User: The target is 7,8-dihydroneopterin aldolase from Mariprofundus erugo.
Target sequence: MIEGLEIATVIGIYDWERDIQQRIRLDIEMLWDISKAAASDDIRDALDYHAITTRLLEYVESASFGLIESLAEGCAGIILNEFSVPWLRLKLSKPLPDLGMKHAAIVIERGVLPG
Starting binder: SPRVIKPTRYEFVFLEEDPDNEVALVIDVDSYGEPSVYLYGRPDEKQLKLIRKTAAATLLKIKNN

Folding the sequences together gives this model.
């Protein structure tokens, strides 16, 4: 599980948001079949959390989405497609004090649970 | 491509001075696209106006998606 990953990005539809970076938080639960890594004792068969975190940092820091939905789907797509993760639950939180909110968050579940 | 309804939850936590009164709006969209709306805490009139606006905008987005 990745928990409390905070990243600076350009996010939001308002003009003032387009010119600044804001910190968002990612919390990601991922399923991975550990049976191959357990049988082989080979780290190449285990889920590489460091590689996932590095890729997400690169993606999110370079992003300039308007909607948190778009950013969340992009992050989920990277994990599912580039790391072959079969299923994840992802929460993306954005602070919104200028709109009267501590934060707005989206939680998505994507992929197919292995049978 | 066919329309696919993917489970999604929206969580909005509102500014509140009373630490015992966490005001939050949760909109949970199931795999059939059906929204369920939950309101937590004791919103004042200003928060309630913002909650109604937020819920309406979110529900419209879900309907049109």
């Amino acid at each position: 599980m990745i928990e409390g990953l905070e990243i600076a990005t350009v996010i939001g539809i308002y003009d003032w948001e387009r010119d600044i970076q804001q910190r968002i938080r990612l919390d990601i639960e991922m399923l991975w079949d550990i049976s191959k890594a357990a049988a082989s004792d080979d780290i190449r068969d285990a889920l590489d959390y460091h590689a996932i975190t590095t890729r997400l940092l690169e993606y999110v820091e370079s992003a300039s989405f308007g909607l948190i939905e778009s950013l969340a789907e992009g992050c989920a797509g990277i994990i599912l497609n580039e790391f072959s993760v079969p299923w994840l639950r992802l929460k993306l939180s954005k602070p919104l004090p200028d709109l009267g909110m501590k934060h707005a968050a989206i939680v998505i579940e994507r992929g197919v649970l292995p049978g | 491509s066919p329309r696919v309804i993917k489970p999604t939850r929206y969580e909005f936590v509102f500014l509140e001075e009373d630490p015992d009164n966490e005001v939050a709006l949760v909109i949970d969209v199931d795999s059939y696209g059906e929204p369920s709306v939950y309101l937590y805490g004791r919103p004042d009139e200003k928060q309630l106006k913002l909650i109604r606006k937020t819920a309406a905008a979110t529900l419209l987005k879900i309907k049109n998606n």
Both the complexes and the verdicts on binding here come from computed structures and the scores of their interfaces, not from experiments.

The first mutant pairs glutamate 11 to leucine with leucine 15 to tyrosine. On the binder's strand 1, Glu11 forms a salt bridge with target Lys91 and a backbone pairing with target Ala105. In the loop that follows, Leu15 packs on target Pro97, Gly100, Met101 and Lys102 and pairs by backbone with Gly100. Gain, loss or no change?

Expert: Loss, by prediction, so the start remains the running best. Both backbone pairings persist, but Leu11 only packs on Ala105, and Tyr15 packs on Gly100 alone. Binder Thr54 also loses its packing on Met101. Leucine has no charge to offer Lys91, which probably contributes.

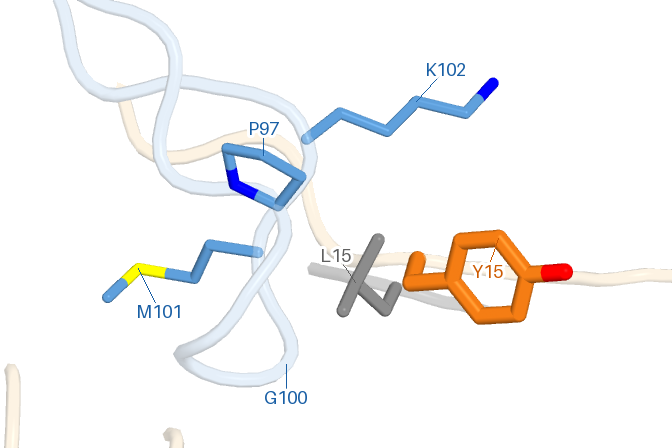
Leucine 15 to tyrosine, with the old side chain gray, the new one orange and target residues Pro97, Gly100, Met101 and Lys102 blue. Each close-up shows one of several predicted models, with close polar atoms joined by dashes; the discussion ignores those that don't recur across predictions.

User: Next, glutamate 11 to histidine with valine 13 to methionine. Val13, also on strand 1, pairs by backbone with target Lys102 and His103 and packs on both. Briefly: what do these do to binding?

Expert: They impair it badly, according to the model, and the running best stands. The complex is not predicted with enough confidence to read new contacts. Giving up glutamate's full negative charge opposite Lys91 may be part of the problem, but the two substitutions cannot be separated.

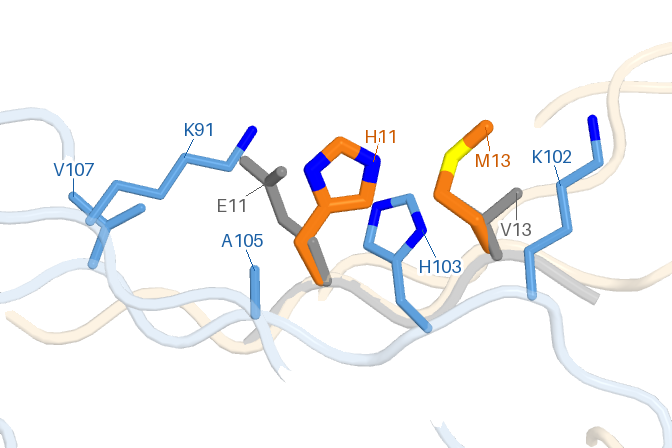
Valine 13 to methionine and glutamate 11 to histidine, near target Lys91, Lys102, His103, Ala105 and Val107.

User: I would like to know how glutamate 11 to arginine, joined by phenylalanine 14 to tyrosine, compares with the running best in affinity. Phe14 sits near the end of strand 1 and packs on target Met101.

Expert: It is predicted to fall far short of the running best, which is kept. Again the modelled placement is too uncertain to list contacts. Arginine would bring a positive charge towards Lys91, a likely source of repulsion, though the tyrosine may share the blame.

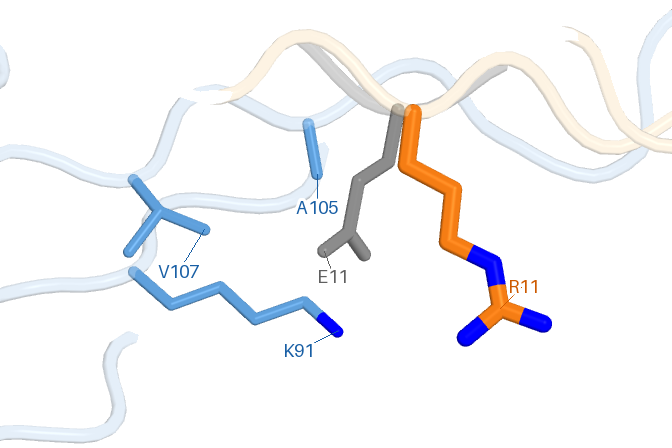
Glutamate 11 to arginine, laid onto the earlier design's pose, with target Lys91, Ala105 and Val107.

User: How would proline 7 to lysine, with isoleucine 51 to valine, change the binder's engagement with the target? Pro7 is on strand 1, where its backbone hydrogen-bonds to target Arg110. Ile51, on helix 1, has no steady target contact.

Expert: The prediction is stronger engagement, and this mutant becomes the running best. Lys7 keeps the bond to Arg110 and adds backbone pairing and packing with target Glu109. Nearby, Ser1 and Arg3 now pair by backbone with target Gly115 and Leu113, Ile5 packs on Trp87, and Lys6 no longer has its like charge close to Arg110. Proline is poorly suited to strand pairing, so relieving it probably helps; Val51 still touches nothing steadily.

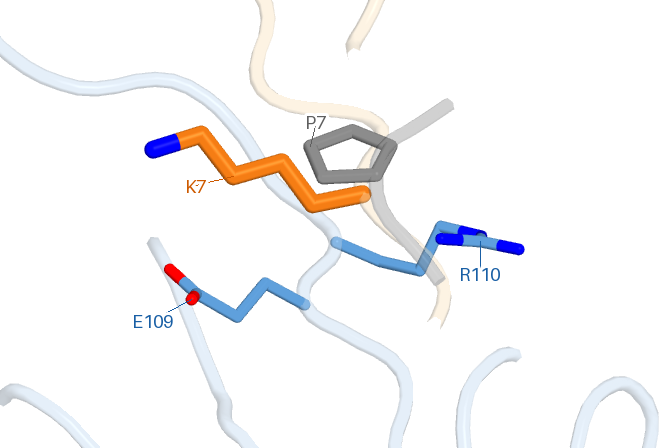
Proline 7 to lysine, beside target Glu109 and Arg110.

User: On that background, serine 1 to glycine and valine 13 to glutamate. Ser1 pairs by backbone with Gly115; Val13 still pairs with and packs on Lys102 and His103. Gain, loss or no change?

Expert: No real change is predicted, and the running best is retained. Gly1 and Glu13 keep their backbone pairings, while the packing at 13 disappears. The preserved backbone contacts probably matter more here than the side chains.

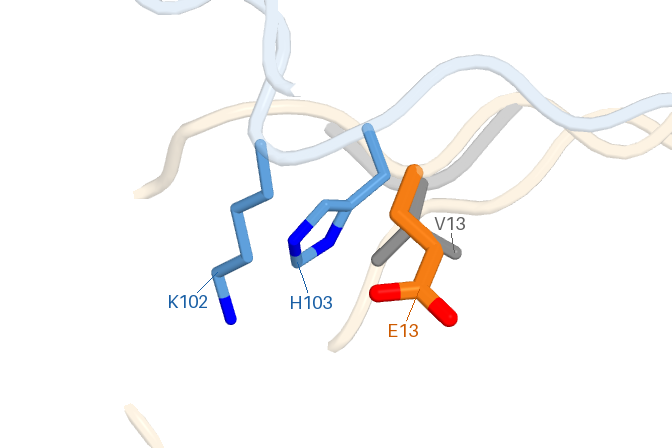
Valine 13 to glutamate, facing target Lys102 and His103.

User: Now a triple mutant: tyrosine 10 to lysine, glutamate 11 to isoleucine and valine 13 to threonine. Tyr10, on strand 1, hydrogen-bonds to target Glu69 and packs on Glu69 and Ile106. Glu11 and Val13 hold their usual contacts. Briefly, what happens to binding?

Expert: The model expects it to be impaired, so nothing carries forward. Lys10 gains a salt bridge with Glu69 but no longer packs on Ile106. Ile11 keeps only the backbone pairing, and Thr13 keeps its pairings but packs on Lys102 alone. Binder Lys61 stops packing on Glu69. The lost charge pair with Lys91 is a plausible cause, though not an isolated one.

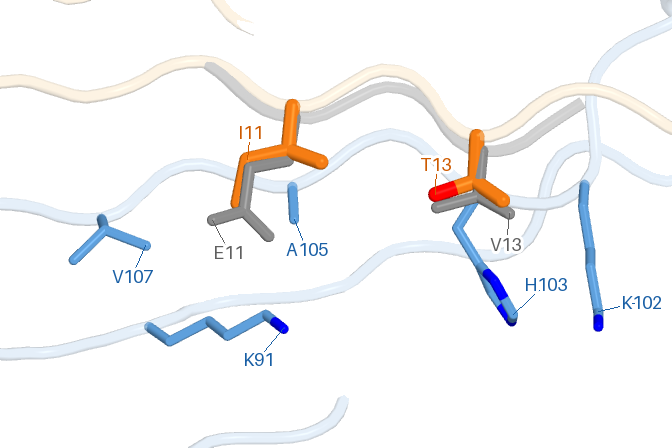
Valine 13 to threonine and glutamate 11 to isoleucine, near target Lys91, Lys102, His103, Ala105 and Val107.

User: How does the mutant with leucine 15 to isoleucine and leucine 50 to asparagine compare with the running best in affinity? Leu15 pairs by backbone with Gly100 and packs on Gly100, Met101 and Lys102. Leu50, on helix 1, packs on Gly100.

Expert: It is predicted to match the running best closely, and does not replace it. Ile15 keeps every contact and also packs on Pro97. Asn50 swaps packing for a side-chain hydrogen bond to the backbone of target Leu99. Isoleucine is about as large and greasy as leucine, which likely explains the tolerance at 15.

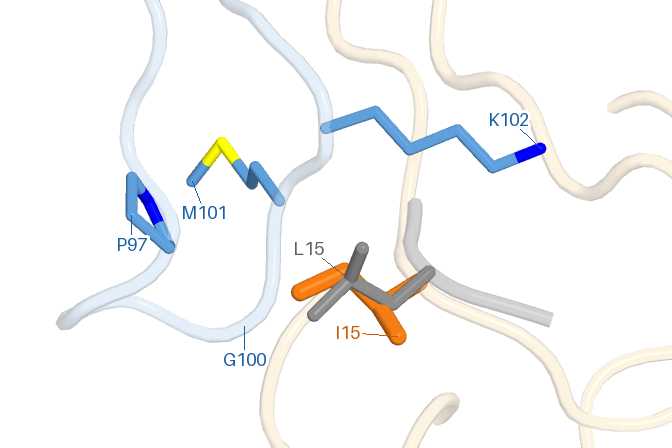
Leucine 15 to isoleucine, among target Pro97, Gly100, Met101 and Lys102.

User: How would serine 1 to aspartate and phenylalanine 14 to methionine alter engagement? Ser1 has its backbone pairing with Gly115, and Phe14 its packing on Met101.

Expert: Engagement is expected to stay about the same, and the running best holds. Asp1 loses its steady contact, but Met14 still packs on Met101, and binder Leu50 now does too. Methionine is also nonpolar, so it can plausibly stand in for the ring.

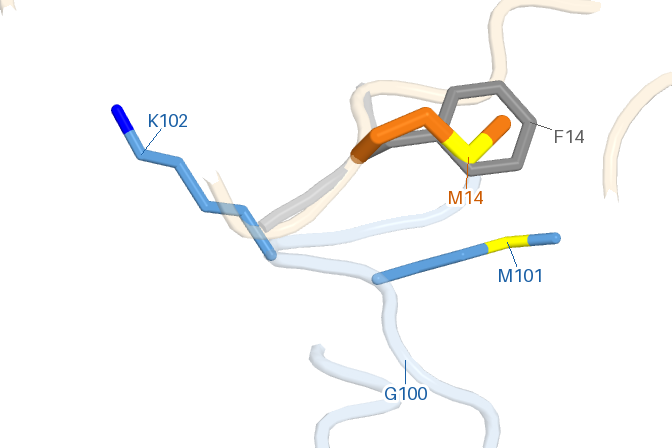
Phenylalanine 14 to methionine, near target Gly100, Met101 and Lys102.

User: Next, isoleucine 5 to arginine with valine 13 to glutamate. Ile5, in the loop before strand 1, packs on target Trp87, Glu109 and Leu113 and pairs by backbone with Gly111. Val13 is unchanged from before. Gain, loss or no change?

Expert: Loss, in the prediction; the running best stays. Arg5 makes only slight contact with Glu109, Arg110 and Gly111, while Glu13 keeps its backbone pairings. Since glutamate 13 was neutral alongside glycine 1, suspicion falls on arginine 5, whose charge suits a greasy contact poorly.

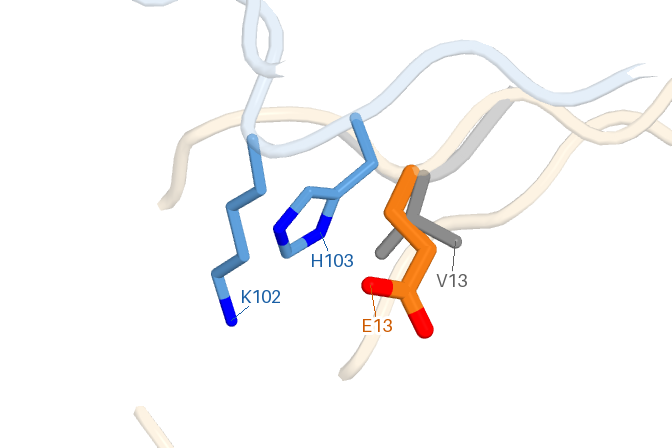
Valine 13 to glutamate, with target Lys102 and His103.

User: Isoleucine 5 to valine, then, together with valine 13 to leucine. The old residues make the contacts just described. Briefly, the effect on binding?

Expert: No effect to speak of is predicted, so the running best is unchanged. Val5 reproduces all of Ile5's contacts. Leu13 keeps its backbone pairings but packs only on Lys102, and binder Thr8 gains packing on target Ile108. Valine is slightly smaller but just as nonpolar, a likely reason it serves at 5.

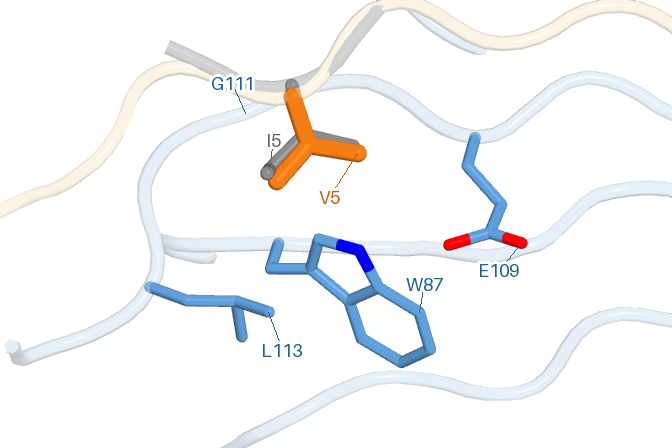
Isoleucine 5 to valine, with target Trp87, Glu109, Gly111 and Leu113.

User: I would like to compare another triple mutant with the running best: isoleucine 5 to alanine, glutamate 11 to alanine and lysine 61 to methionine. Lys61, on helix 1, packs on Glu69 and forms a salt bridge with it. Ile5 and Glu11 are as before.

Expert: Its predicted affinity falls short, and the running best remains. Ala5 keeps the Gly111 pairing but loses Trp87 and Leu113, packing on Glu109 and Arg110 instead. Ala11 keeps only its backbone pairing; Met61 packs on Glu69 without the salt bridge. Thr8 gains Ile108, while Lys6 loses its packing on Arg110 and Tyr10 its hydrogen bond to Glu69. Two lost charge pairs and a smaller side chain at 5 could each contribute.

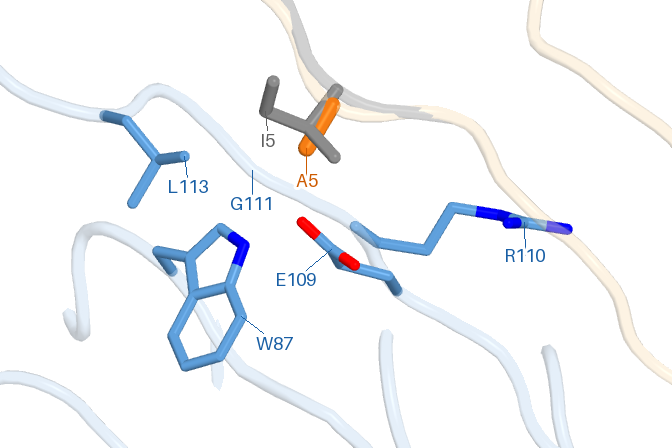
Isoleucine 5 to alanine, near target Trp87, Glu109, Arg110, Gly111 and Leu113.

User: How would valine 13 to glutamate plus leucine 15 to aspartate change engagement? Val13 pairs with and packs on Lys102 and His103; Leu15 pairs with Gly100 and packs on Gly100, Met101 and Lys102.

Expert: The model leaves it essentially unchanged, and the running best stays put. Both backbone pairings survive. Glu13 loses its packing, Asp15 still packs on Gly100 and Met101, and Thr54 loses Met101. Two negative charges near Lys102 may offset some lost packing.

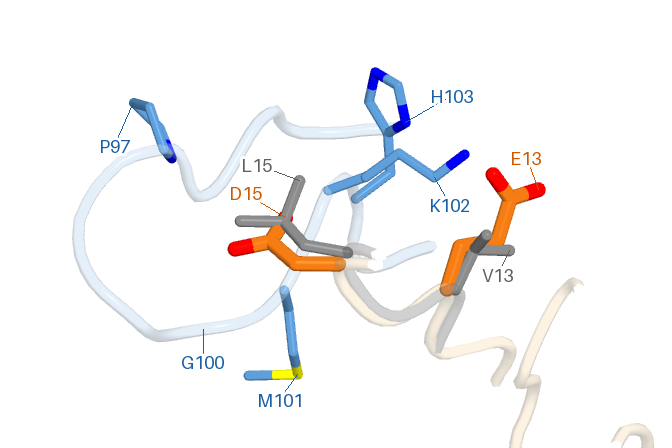
Leucine 15 to aspartate and valine 13 to glutamate, near target Pro97, Gly100, Met101, Lys102 and His103.

User: At the front end, proline 2 to asparagine and arginine 3 to leucine. Pro2 only grazes target residues Val112 to Gly115, while Arg3 pairs by backbone with Leu113. Gain, loss or no change?

Expert: No change of note is predicted, and the running best is kept. Asn2 now packs on Val112, and Leu3 retains the backbone pairing, which probably depends little on the side chain.

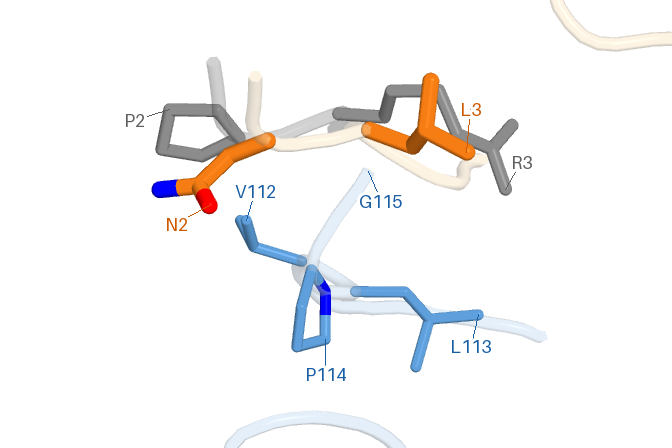
Arginine 3 to leucine and proline 2 to asparagine, near target Val112, Leu113, Pro114 and Gly115.

User: Now arginine 3 to tryptophan, threonine 8 to isoleucine and arginine 9 to tryptophan. Arg3 pairs with Leu113. On strand 1, Thr8 packs on Ile106 and hydrogen-bonds to Arg110, and Arg9 pairs by backbone with Val107. Briefly, what of binding?

Expert: It is impaired severely in the prediction, leaving the running best in place. Yet Trp3 and Trp9 keep their pairings, and Trp9 also packs on target Arg89 and Val107. Ile8 packs on Ile106 and Ile108 but loses the bond to Arg110, while Glu11 gains one to His103. These contacts do not explain so large a drop.

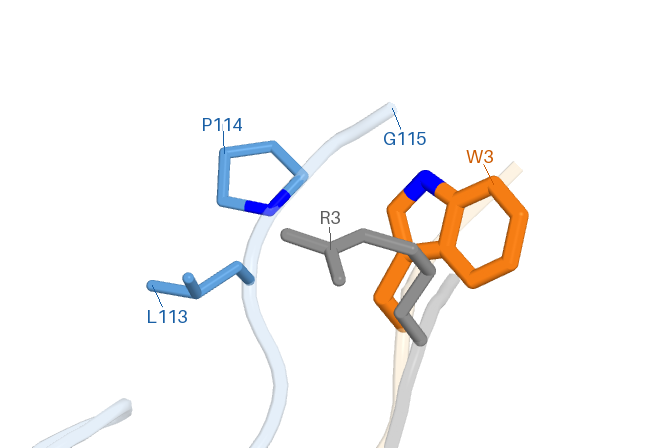
Arginine 3 to tryptophan, near target Leu113, Pro114 and Gly115.

User: How does glutamate 11 to lysine, with phenylalanine 12 to arginine and leucine 15 to glutamine, compare with the running best? Phe12, on strand 1, packs on target Met101 and Ala104. Glu11 still bridges to Lys91, and Leu15 still covers Gly100, Met101 and Lys102.

Expert: It is predicted to bind less well, so the running best survives. Lys11 keeps only the backbone pairing, Arg12 still packs on both residues, and Gln15 merely brushes Lys102. Binder Glu17 gains a salt bridge with Lys102 and Arg9 packs on Val107, but Val13, Thr54 and Lys61 each lose packing. Placing lysine opposite Lys91 likely hurts, though three substitutions are mixed here.

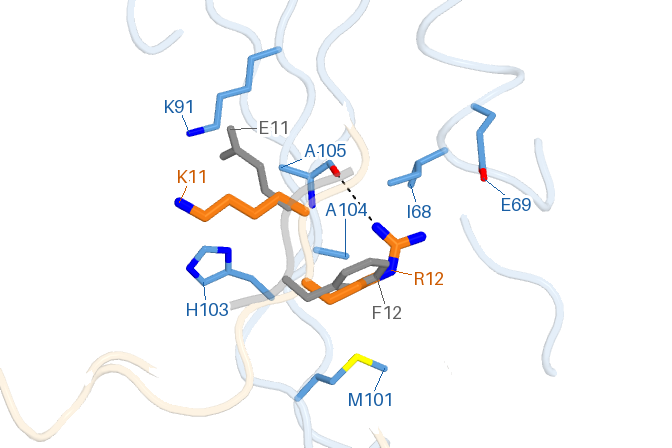
Phenylalanine 12 to arginine and glutamate 11 to lysine, near target residues including Glu69, Lys91, Met101 and Ala104.

User: How would lysine 6 to phenylalanine, with serine 31 to threonine and proline 35 to isoleucine, change engagement? Lys6, on strand 1, packs on Arg110. Ser31, in a loop, and Pro35, on strand 3, have no steady target contact.

Expert: Engagement is predicted to strengthen, and this mutant becomes the running best. Phe6 still packs on Arg110, Thr8 gains Ile108, and Tyr10 loses its hydrogen bond to Glu69. Residues 31 and 35 still touch nothing steadily. Replacing a positive charge beside Arg110 with an aromatic ring is a plausible reason, but the other two substitutions are not ruled out.

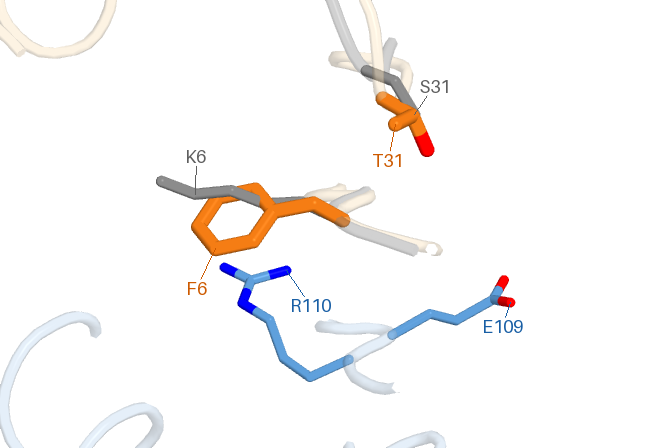
Lysine 6 to phenylalanine and serine 31 to threonine, with target Glu109 and Arg110.

User: Which design ends up best overall?

Expert: That last mutant, predicted to be far better than the start. It carries Phe6, Lys7, Thr31, Ile35 and Val51.
Final binder: SPRVIFKTRYEFVFLEEDPDNEVALVIDVDTYGEISVYLYGRPDEKQLKLVRKTAAATLLKIKNN

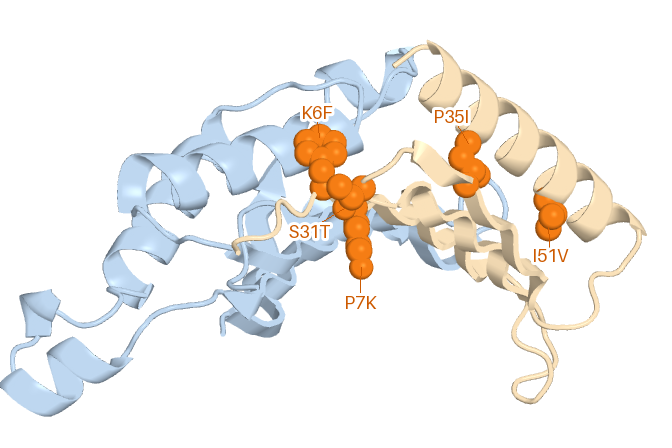
The whole final complex, target pale blue and binder pale orange, with side chains that differ from the start as orange spheres.

User: What does this target want from a binder?

Expert: The predictions favor a strand, with the loop before it, that pairs by backbone along target residues 102 to 115. Within it, position 11 should stay glutamate, facing Lys91: all six replacements tried there sit in mutants that rank worse, though always with companions. Position 5 wants a branched, nonpolar side chain, isoleucine or valine, against Trp87 and Leu113; alanine and arginine appear only in weaker mutants.

Near Arg110, the predictions favor phenylalanine at 6 and lysine rather than proline at 7, with the caveat that each arrived with other substitutions. Nonpolar residues at 12 and 14 suit Met101, and methionine serves at 14. Tyr10 and Lys61 both meet Glu69, but their own importance is not isolated.

Positions 1, 2 and 3 tolerate several small changes, and 13 accepts glutamate or leucine. Position 15 accepts isoleucine or aspartate. Avoid positive charge opposite Lys91, and be wary of changing 3, 8 and 9 together to large nonpolar residues.